The target is a bacterial TfoX N-terminal domain-containing protein, and the binder is a 115-residue nanobody. Residues are numbered sequentially along each chain, not by an antibody scheme.

Target sequence: MPDHPTDLFHDVATTALTQPGVATGTMMGFPCLRVGGAFFASCDHRTGDLIVKLPRHRVEQLIDAGRGKPFAPAGRTFREWVLIDDRDEARWVGLIDEARRFVSGQS

Starting design: QVQLVESGGGLVQAGGSLRLSCAASGFIDGIEFTAWYRQAPGKEREWVAAIAPIFGRIKYADSVKGRFTISRDNAKNTVYLQMNSLKPEDTAVYYCYVNADTPYWGQGTQVTVSA

The predicted pose of the binder on its target:
């Protein structure tokens, strides 16, 4: 049976949901993670790539290191969002937790 | 207001089994996530087992894999935690958690595992 491209996101999102206060939401029709009303993680529904909200300098650092790509829907780059196209589950769990802490005011 | 009520806790010898139940006092629509947490004296509350129907996933903490099984009975609006091969380290208050439109917590049930 074919793998669904969002399978990894569903796995790591379930881990994130174990943090009390983390819930799902919908951003433009796609499942997202939110905490305190703020979205912090989602995935590209076609590719399954992870999309996370991080401080601008962190986004720039990841992109400069070749560890992330600009998130630019409709040609407009969002400085506090980064696309992650590897499939490293442990890395994704860490990035999602980093994003959760950023939007909840924790670092 | 809907309340979660845990039952099935108690005193059991090491190696024994218990089955915890968590029943809602009313209907909860759109359950995204349900889980069991536990808190031992002097420790932080920790996640034990979870079902995320929204993503079709079941997960367990490493300390309980192979010994505990989480399940749901949708017709009874009840979540279970089957606990086998219990150890003294499993001694804790066990809490049910359900997240749908809003989060709900149970009041907890004591599980005590004697050596």

The starting design lies along a target helix spanning Asp7 to Thr18 and reaches the loop and strand that follow it. Its CDR2 covers much of the helix, CDR1 bridges helix and strand, and CDR3 meets the loop. In the framework, Tyr37 and Trp47 contact the target's Thr18, and Trp105 rests on its Pro20.

All structures and binding changes described here are computer predictions, not laboratory measurements. Each variant carries swaps in the binder and is compared with the incumbent, the best design up to that point.

## Variant 1

Phe33Leu shrinks a CDR1 residue that rests on the target's Leu17 and Thr18. Arg57Lys changes a CDR2 residue that forms salt bridges with the target's Asp7 and Asp11.

Computed binding is essentially unchanged, and the incumbent stays. The leucine keeps both partners, while the lysine lies along the helix without those salt bridges. New contacts may compensate, including a salt bridge from the binder's Lys59 to the target's Glu89.

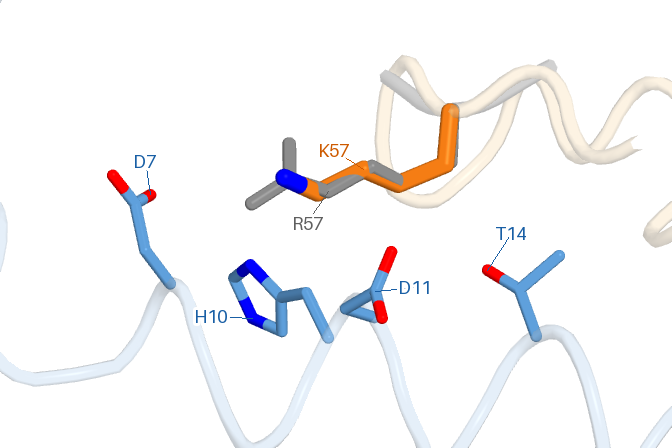
Arg57Lys beside the target's Asp7, His10, Asp11 and Thr14, with the old side chain gray, the new one orange and target residues blue. The close-ups each come from a single predicted structure, whose polar contacts are dashed; the text goes by what most predictions agree on, which may be fewer bonds.

## Variant 2

Ile54Pro and Phe55Tyr alter neighbors in CDR2. Both original residues touch the target's Thr24, and Phe55 also covers its His10, Ala13 and Leu17.

The variant is predicted to bind far more weakly, with no reliable placement. Proline may distort the loop, or the added hydroxyl may suit this largely nonpolar patch poorly.

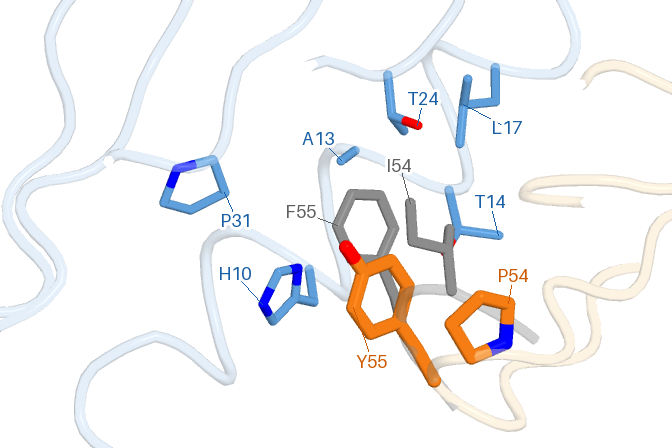
Ile54Pro and Phe55Tyr near the target's His10, Ala13, Leu17 and Thr24.

## Variant 3

Glu32Gln neutralizes a CDR1 residue hydrogen-bonded to the target's Thr24, and Phe33Ser removes the ring from the target's Leu17 and Thr18.

Computed binding goes down. The glutamine keeps its hydrogen bond and adds another to the Thr24 backbone, but the serine reaches only Leu17. Lost nonpolar coverage of the helix is a plausible cause.

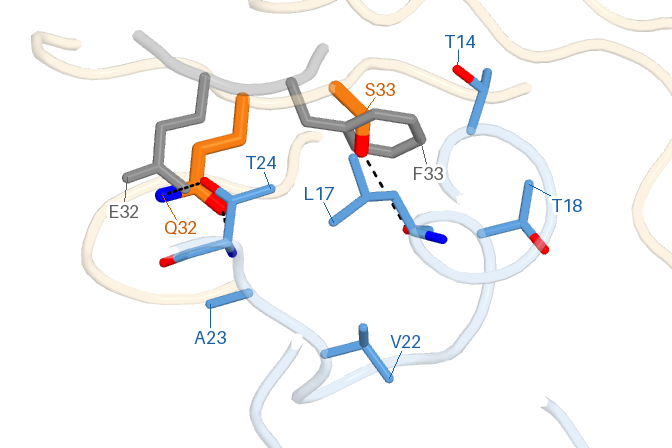
Glu32Gln and Phe33Ser with the target's Leu17, Thr18, Ala23 and Thr24.

## Variant 4

Phe33Tyr adds a hydroxyl to one binder ring, and Phe55Gly deletes another. Both phenylalanines contact the target's Leu17.

Computed binding drops sharply, and the nanobody has no dependable position. Glycine probably leaves a broad patch uncovered, although the tyrosine may contribute too.

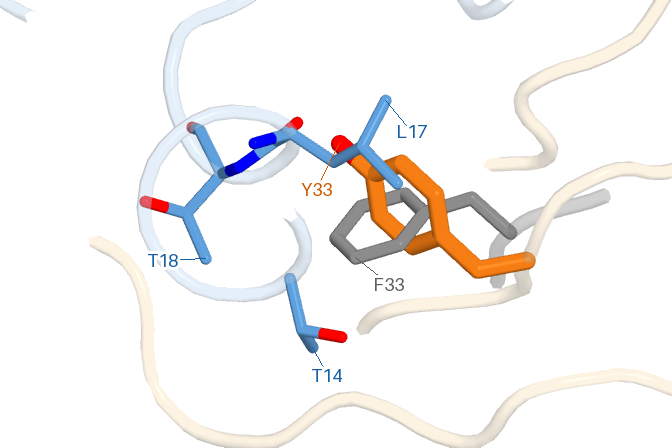
Phe33Tyr, overlaid on the incumbent's pose, with the target's Thr14, Leu17 and Thr18.

## Variant 5

Phe33Tyr, over the target's Leu17 and Thr18, is now paired with Asn99Asp in CDR3. The asparagine hydrogen-bonds to the backbone of the target's Val22.

Much weaker binding is predicted, and the docking is uncertain. Aspartate cannot donate a hydrogen bond and is costly to bury, but the tyrosine could equally be responsible.

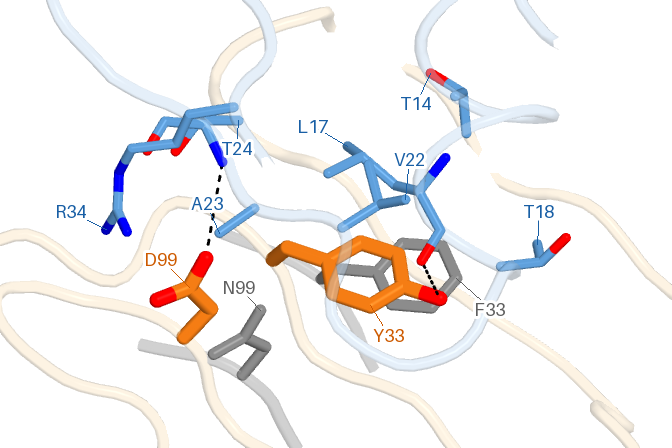
Phe33Tyr and Asn99Asp near the target's Leu17, Thr18, Val22 and Ala23.

## Variant 6

Phe55Val and Arg57Thr shorten two CDR2 side chains. They replace the ring spanning the target's His10 to Thr24 and the charge paired with its Asp7 and Asp11.

Computed binding goes down steeply, leaving no trustworthy pose. These short, branched residues probably cannot reach across the same surface.

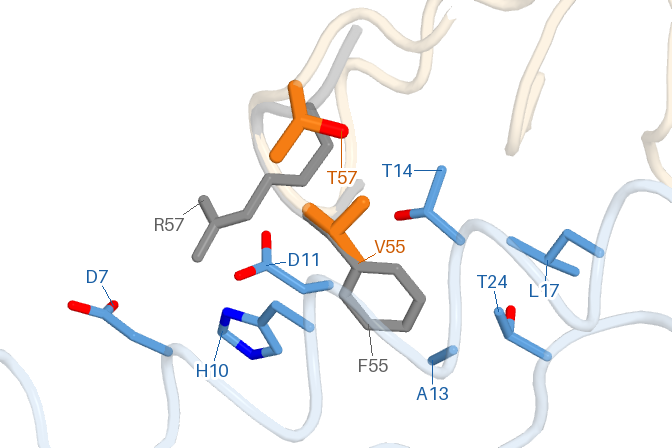
Phe55Val and Arg57Thr, overlaid on the incumbent's pose, with the target's Asp7, His10, Asp11 and Leu17.

## Variant 7

Phe33Leu, at the target's Leu17 and Thr18, is combined with Arg57Gln, which removes the charge facing the target's Asp7 and Asp11.

This variant is predicted to bind more weakly. The leucine keeps its partners, and the glutamine touches the target's His10, Asp11 and Thr14, as lysine does in variant 1. The two variants differ only at position 57, so positive charge appears useful here even without a direct salt bridge.

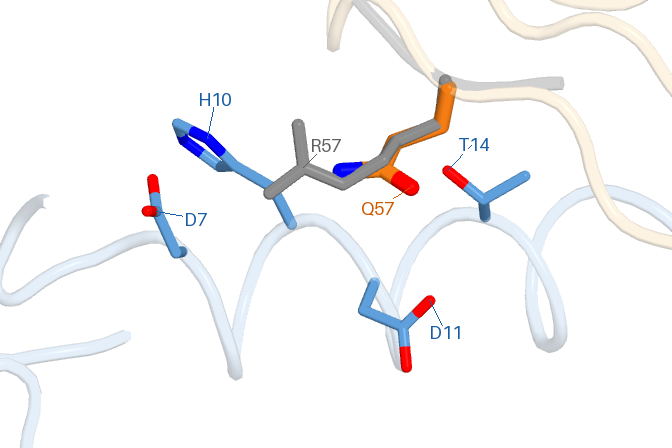
Arg57Gln beside the target's Asp7, His10, Asp11 and Thr14.

## Variant 8

Phe33His and Phe55Glu put polar side chains in place of the two rings that share the target's Leu17.

The result is a large fall in computed binding, with no credible arrangement of the complex. Burying polar groups, especially a carboxylate, against the target's Ala13 and Leu17 is likely to be costly.

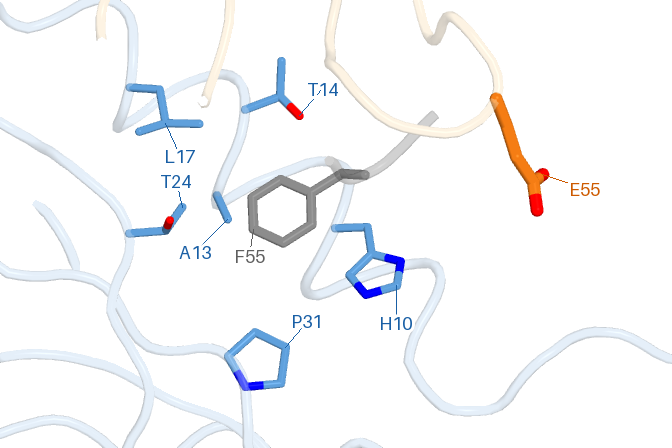
Phe55Glu, overlaid on the incumbent's pose, with the target's His10, Ala13, Leu17 and Thr24.

## Variant 9

Ile54Arg introduces a long, charged residue where isoleucine touches the target's Thr24. It accompanies Phe55Tyr, at the ring between the target's helix and strand.

Binding is predicted to be far weaker, and the pose is unresolved. Variant 2 shares the tyrosine and the outcome, which casts suspicion on the hydroxyl without clearing either swap at position 54.

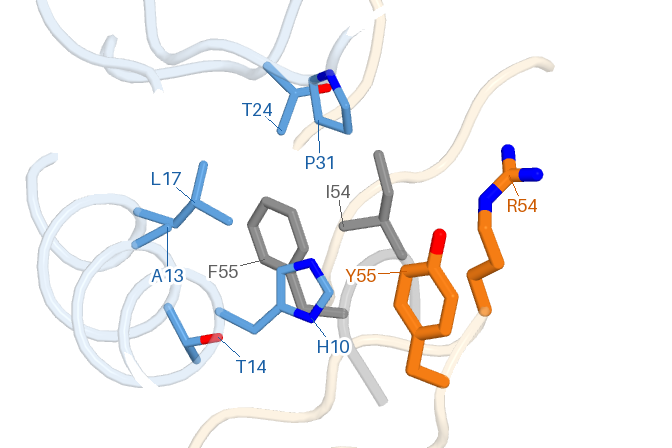
Ile54Arg and Phe55Tyr, overlaid on the incumbent's pose, with the target's His10, Leu17 and Thr24.

## Variant 10

Phe55Trp enlarges the ring on the target's His10, Ala13, Leu17 and Thr24. Tyr97Phe removes a hydroxyl from a CDR3 residue that only grazes the target's Pro20 and Gly21.

Computed binding goes down heavily, and no convincing pose emerges. Since Tyr97 is peripheral, a poor fit of the bulkier tryptophan is the likelier explanation.

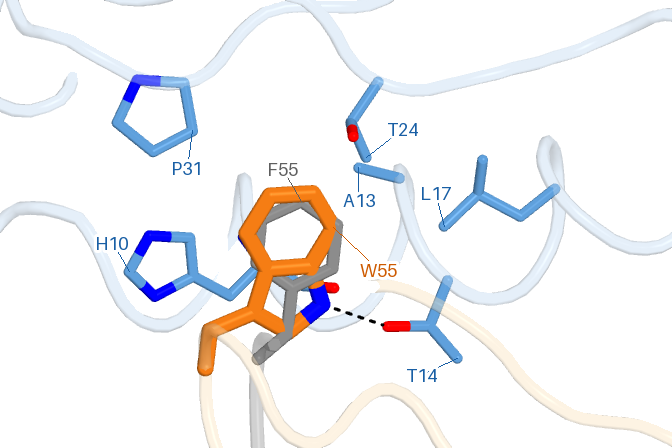
Phe55Trp among the target's His10, Ala13, Leu17, Thr24 and Pro31.

## Variant 11

Ala52Ile adds bulk to a CDR2 residue lying against the target's Thr14. Lys59Arg keeps the charge of a residue touching the target's Asp11 and Thr14.

The pair is predicted to bind much more weakly and cannot be placed with confidence. Isoleucine may crowd the helix, though an effect of the arginine cannot be excluded.

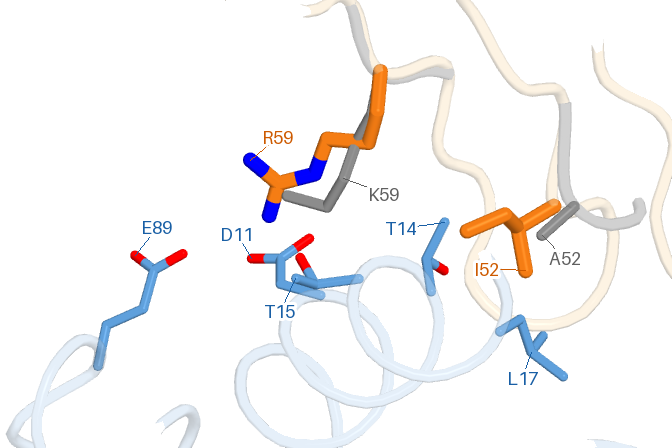
Ala52Ile and Lys59Arg, overlaid on the incumbent's pose, with the target's Asp11, Thr14 and Thr15.

## Variant 12

Ile54Met places a flexible side chain at the contact with the target's Thr24. Tyr97Glu puts a charge where tyrosine brushes the target's Pro20 and Gly21.

Computed binding falls a long way, with no well-defined pose. The modest original contacts do not explain so large a loss; either residue might help hold the binder's loops in shape.

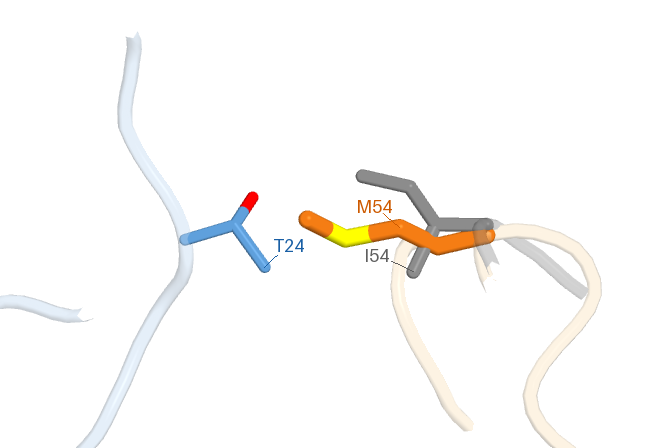
Ile54Met, overlaid on the incumbent's pose, beside the target's Thr24.

## Variant 13

Ala52Ser adds a hydroxyl next to the target's Thr14. Asn99Leu replaces the hydrogen bond to the target's Val22 backbone with a nonpolar side chain.

The variant is predicted to bind more tightly and becomes the incumbent, carrying both swaps forward. The serine still touches Thr14, the leucine settles against the target's Ala23, and the binder's Phe55 gains contact with the target's Leu33. Nonpolar packing may be worth more than the lost hydrogen bond, but neither swap is tested alone.

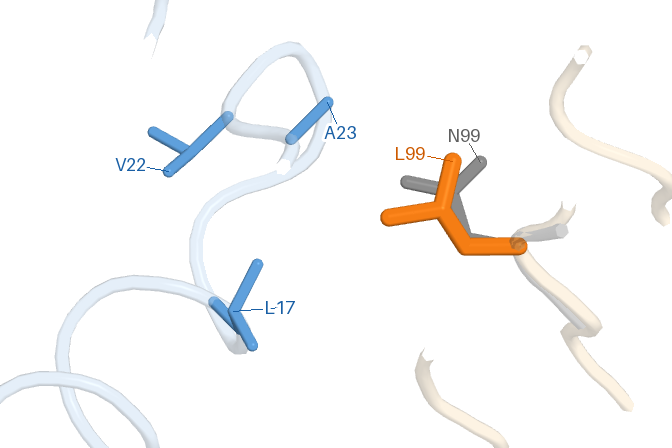
Asn99Leu with the target's Leu17, Val22 and Ala23.

## Variant 14

Ala50Gly trims a CDR2 residue that only just reaches the target's Thr18. Asp101Arg reverses the charge of a CDR3 residue with no consistent target contact.

Computed binding goes up, and both swaps join the incumbent. Neither new residue touches the target consistently, and the binder's Phe55 loses contact with the target's Phe9 and Leu33. The contacts therefore do not explain the gain, which might reflect loop shape or overall charge.

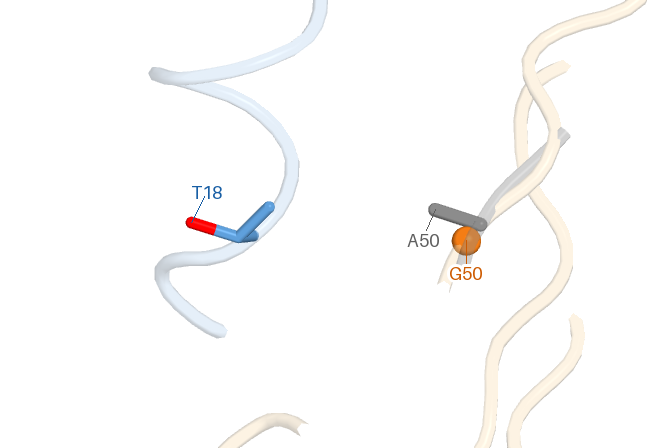
Ala50Gly near the target's Thr18.

## Variant 15

Ser52Arg puts a large residue against the target's Thr14. Phe55Ala removes the ring that now covers the target's His10, Ala13, Leu17, Thr24 and Pro31.

Computed binding goes down markedly, and the binder's position becomes uncertain. The swaps probably crowd one site while emptying another.

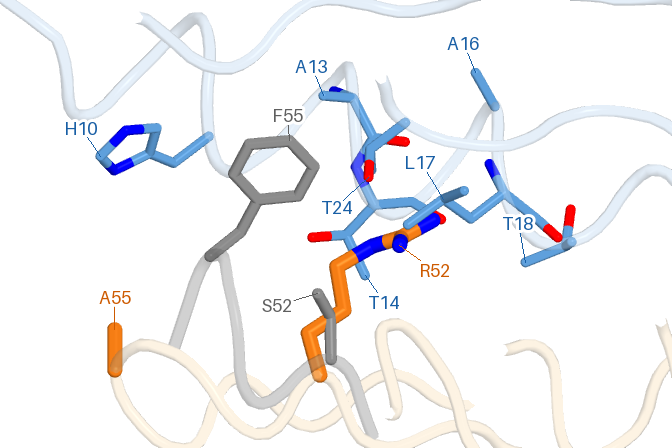
Ser52Arg and Phe55Ala, overlaid on the incumbent's pose, with the target's His10, Thr14, Leu17 and Thr24.

## Variant 16

Phe33Leu again reduces the residue on the target's Leu17 and Thr18. Thr34Leu changes its CDR1 neighbor, which has no lasting target contact.

Weaker binding is predicted, so the incumbent stays. The binder's Leu33 keeps both partners and Leu34 finds none, but Tyr37 and Trp105 lose the target's Pro20, and Lys59 loses the target's Thr15. Either swap may shift how the nanobody sits.

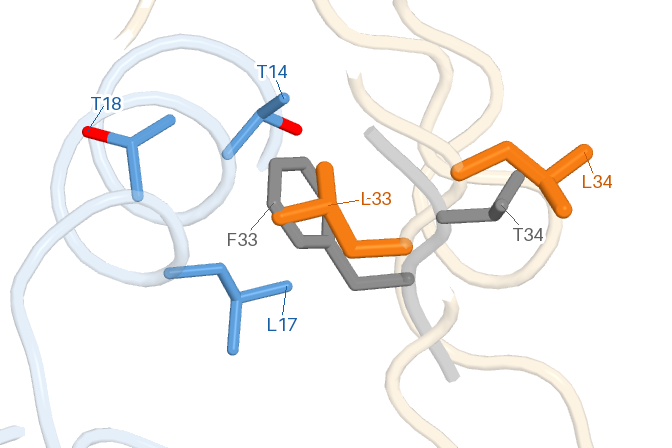
Phe33Leu and Thr34Leu near the target's Thr14, Leu17 and Thr18.

## The resulting design

The best design overall is variant 14, carrying Ala50Gly, Ala52Ser, Asn99Leu and Asp101Arg. It is predicted to bind far more tightly than the starting design, with a confidently modelled interface.

Final design: QVQLVESGGGLVQAGGSLRLSCAASGFIDGIEFTAWYRQAPGKEREWVAGISPIFGRIKYADSVKGRFTISRDNAKNTVYLQMNSLKPEDTAVYYCYVLARTPYWGQGTQVTVSA

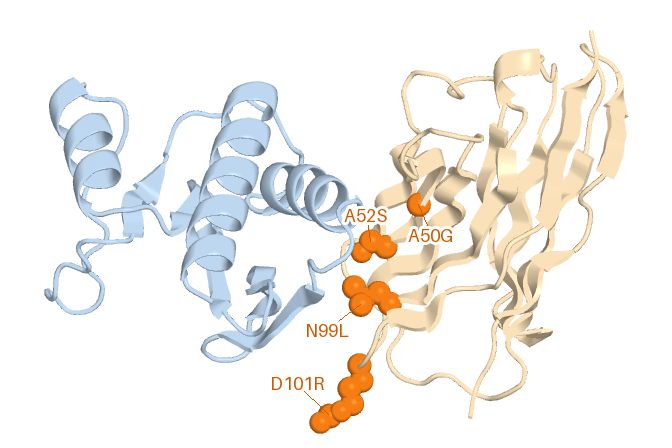
The whole final complex, with the target pale blue, the binder pale orange and side chains that differ from the start as orange spheres.

The predictions favor a binder that covers the target's helix and adjoining strand with closely fitting nonpolar side chains. Phe55 appears central: every variant replacing it has far weaker computed binding, although each also carries a second swap. Phe33 suits the target's Leu17 and Thr18, with leucine tolerated in one pairing. Position 57 favors a positive charge facing the target's Asp7 and Asp11. A small residue at 52 fits against the target's Thr14, and leucine at 99 suits its Ala23.

The binder's Glu32 and Tyr37 supply hydrogen bonds, while Trp47, Ile54, Lys59 and Trp105 complete the packing. Gly50 and Arg101 are favored as a pair, for reasons that remain unclear. The predictions argue against polar residues at 33, any of the tested replacements at 55, bulk at 52 and loss of the charge at 57.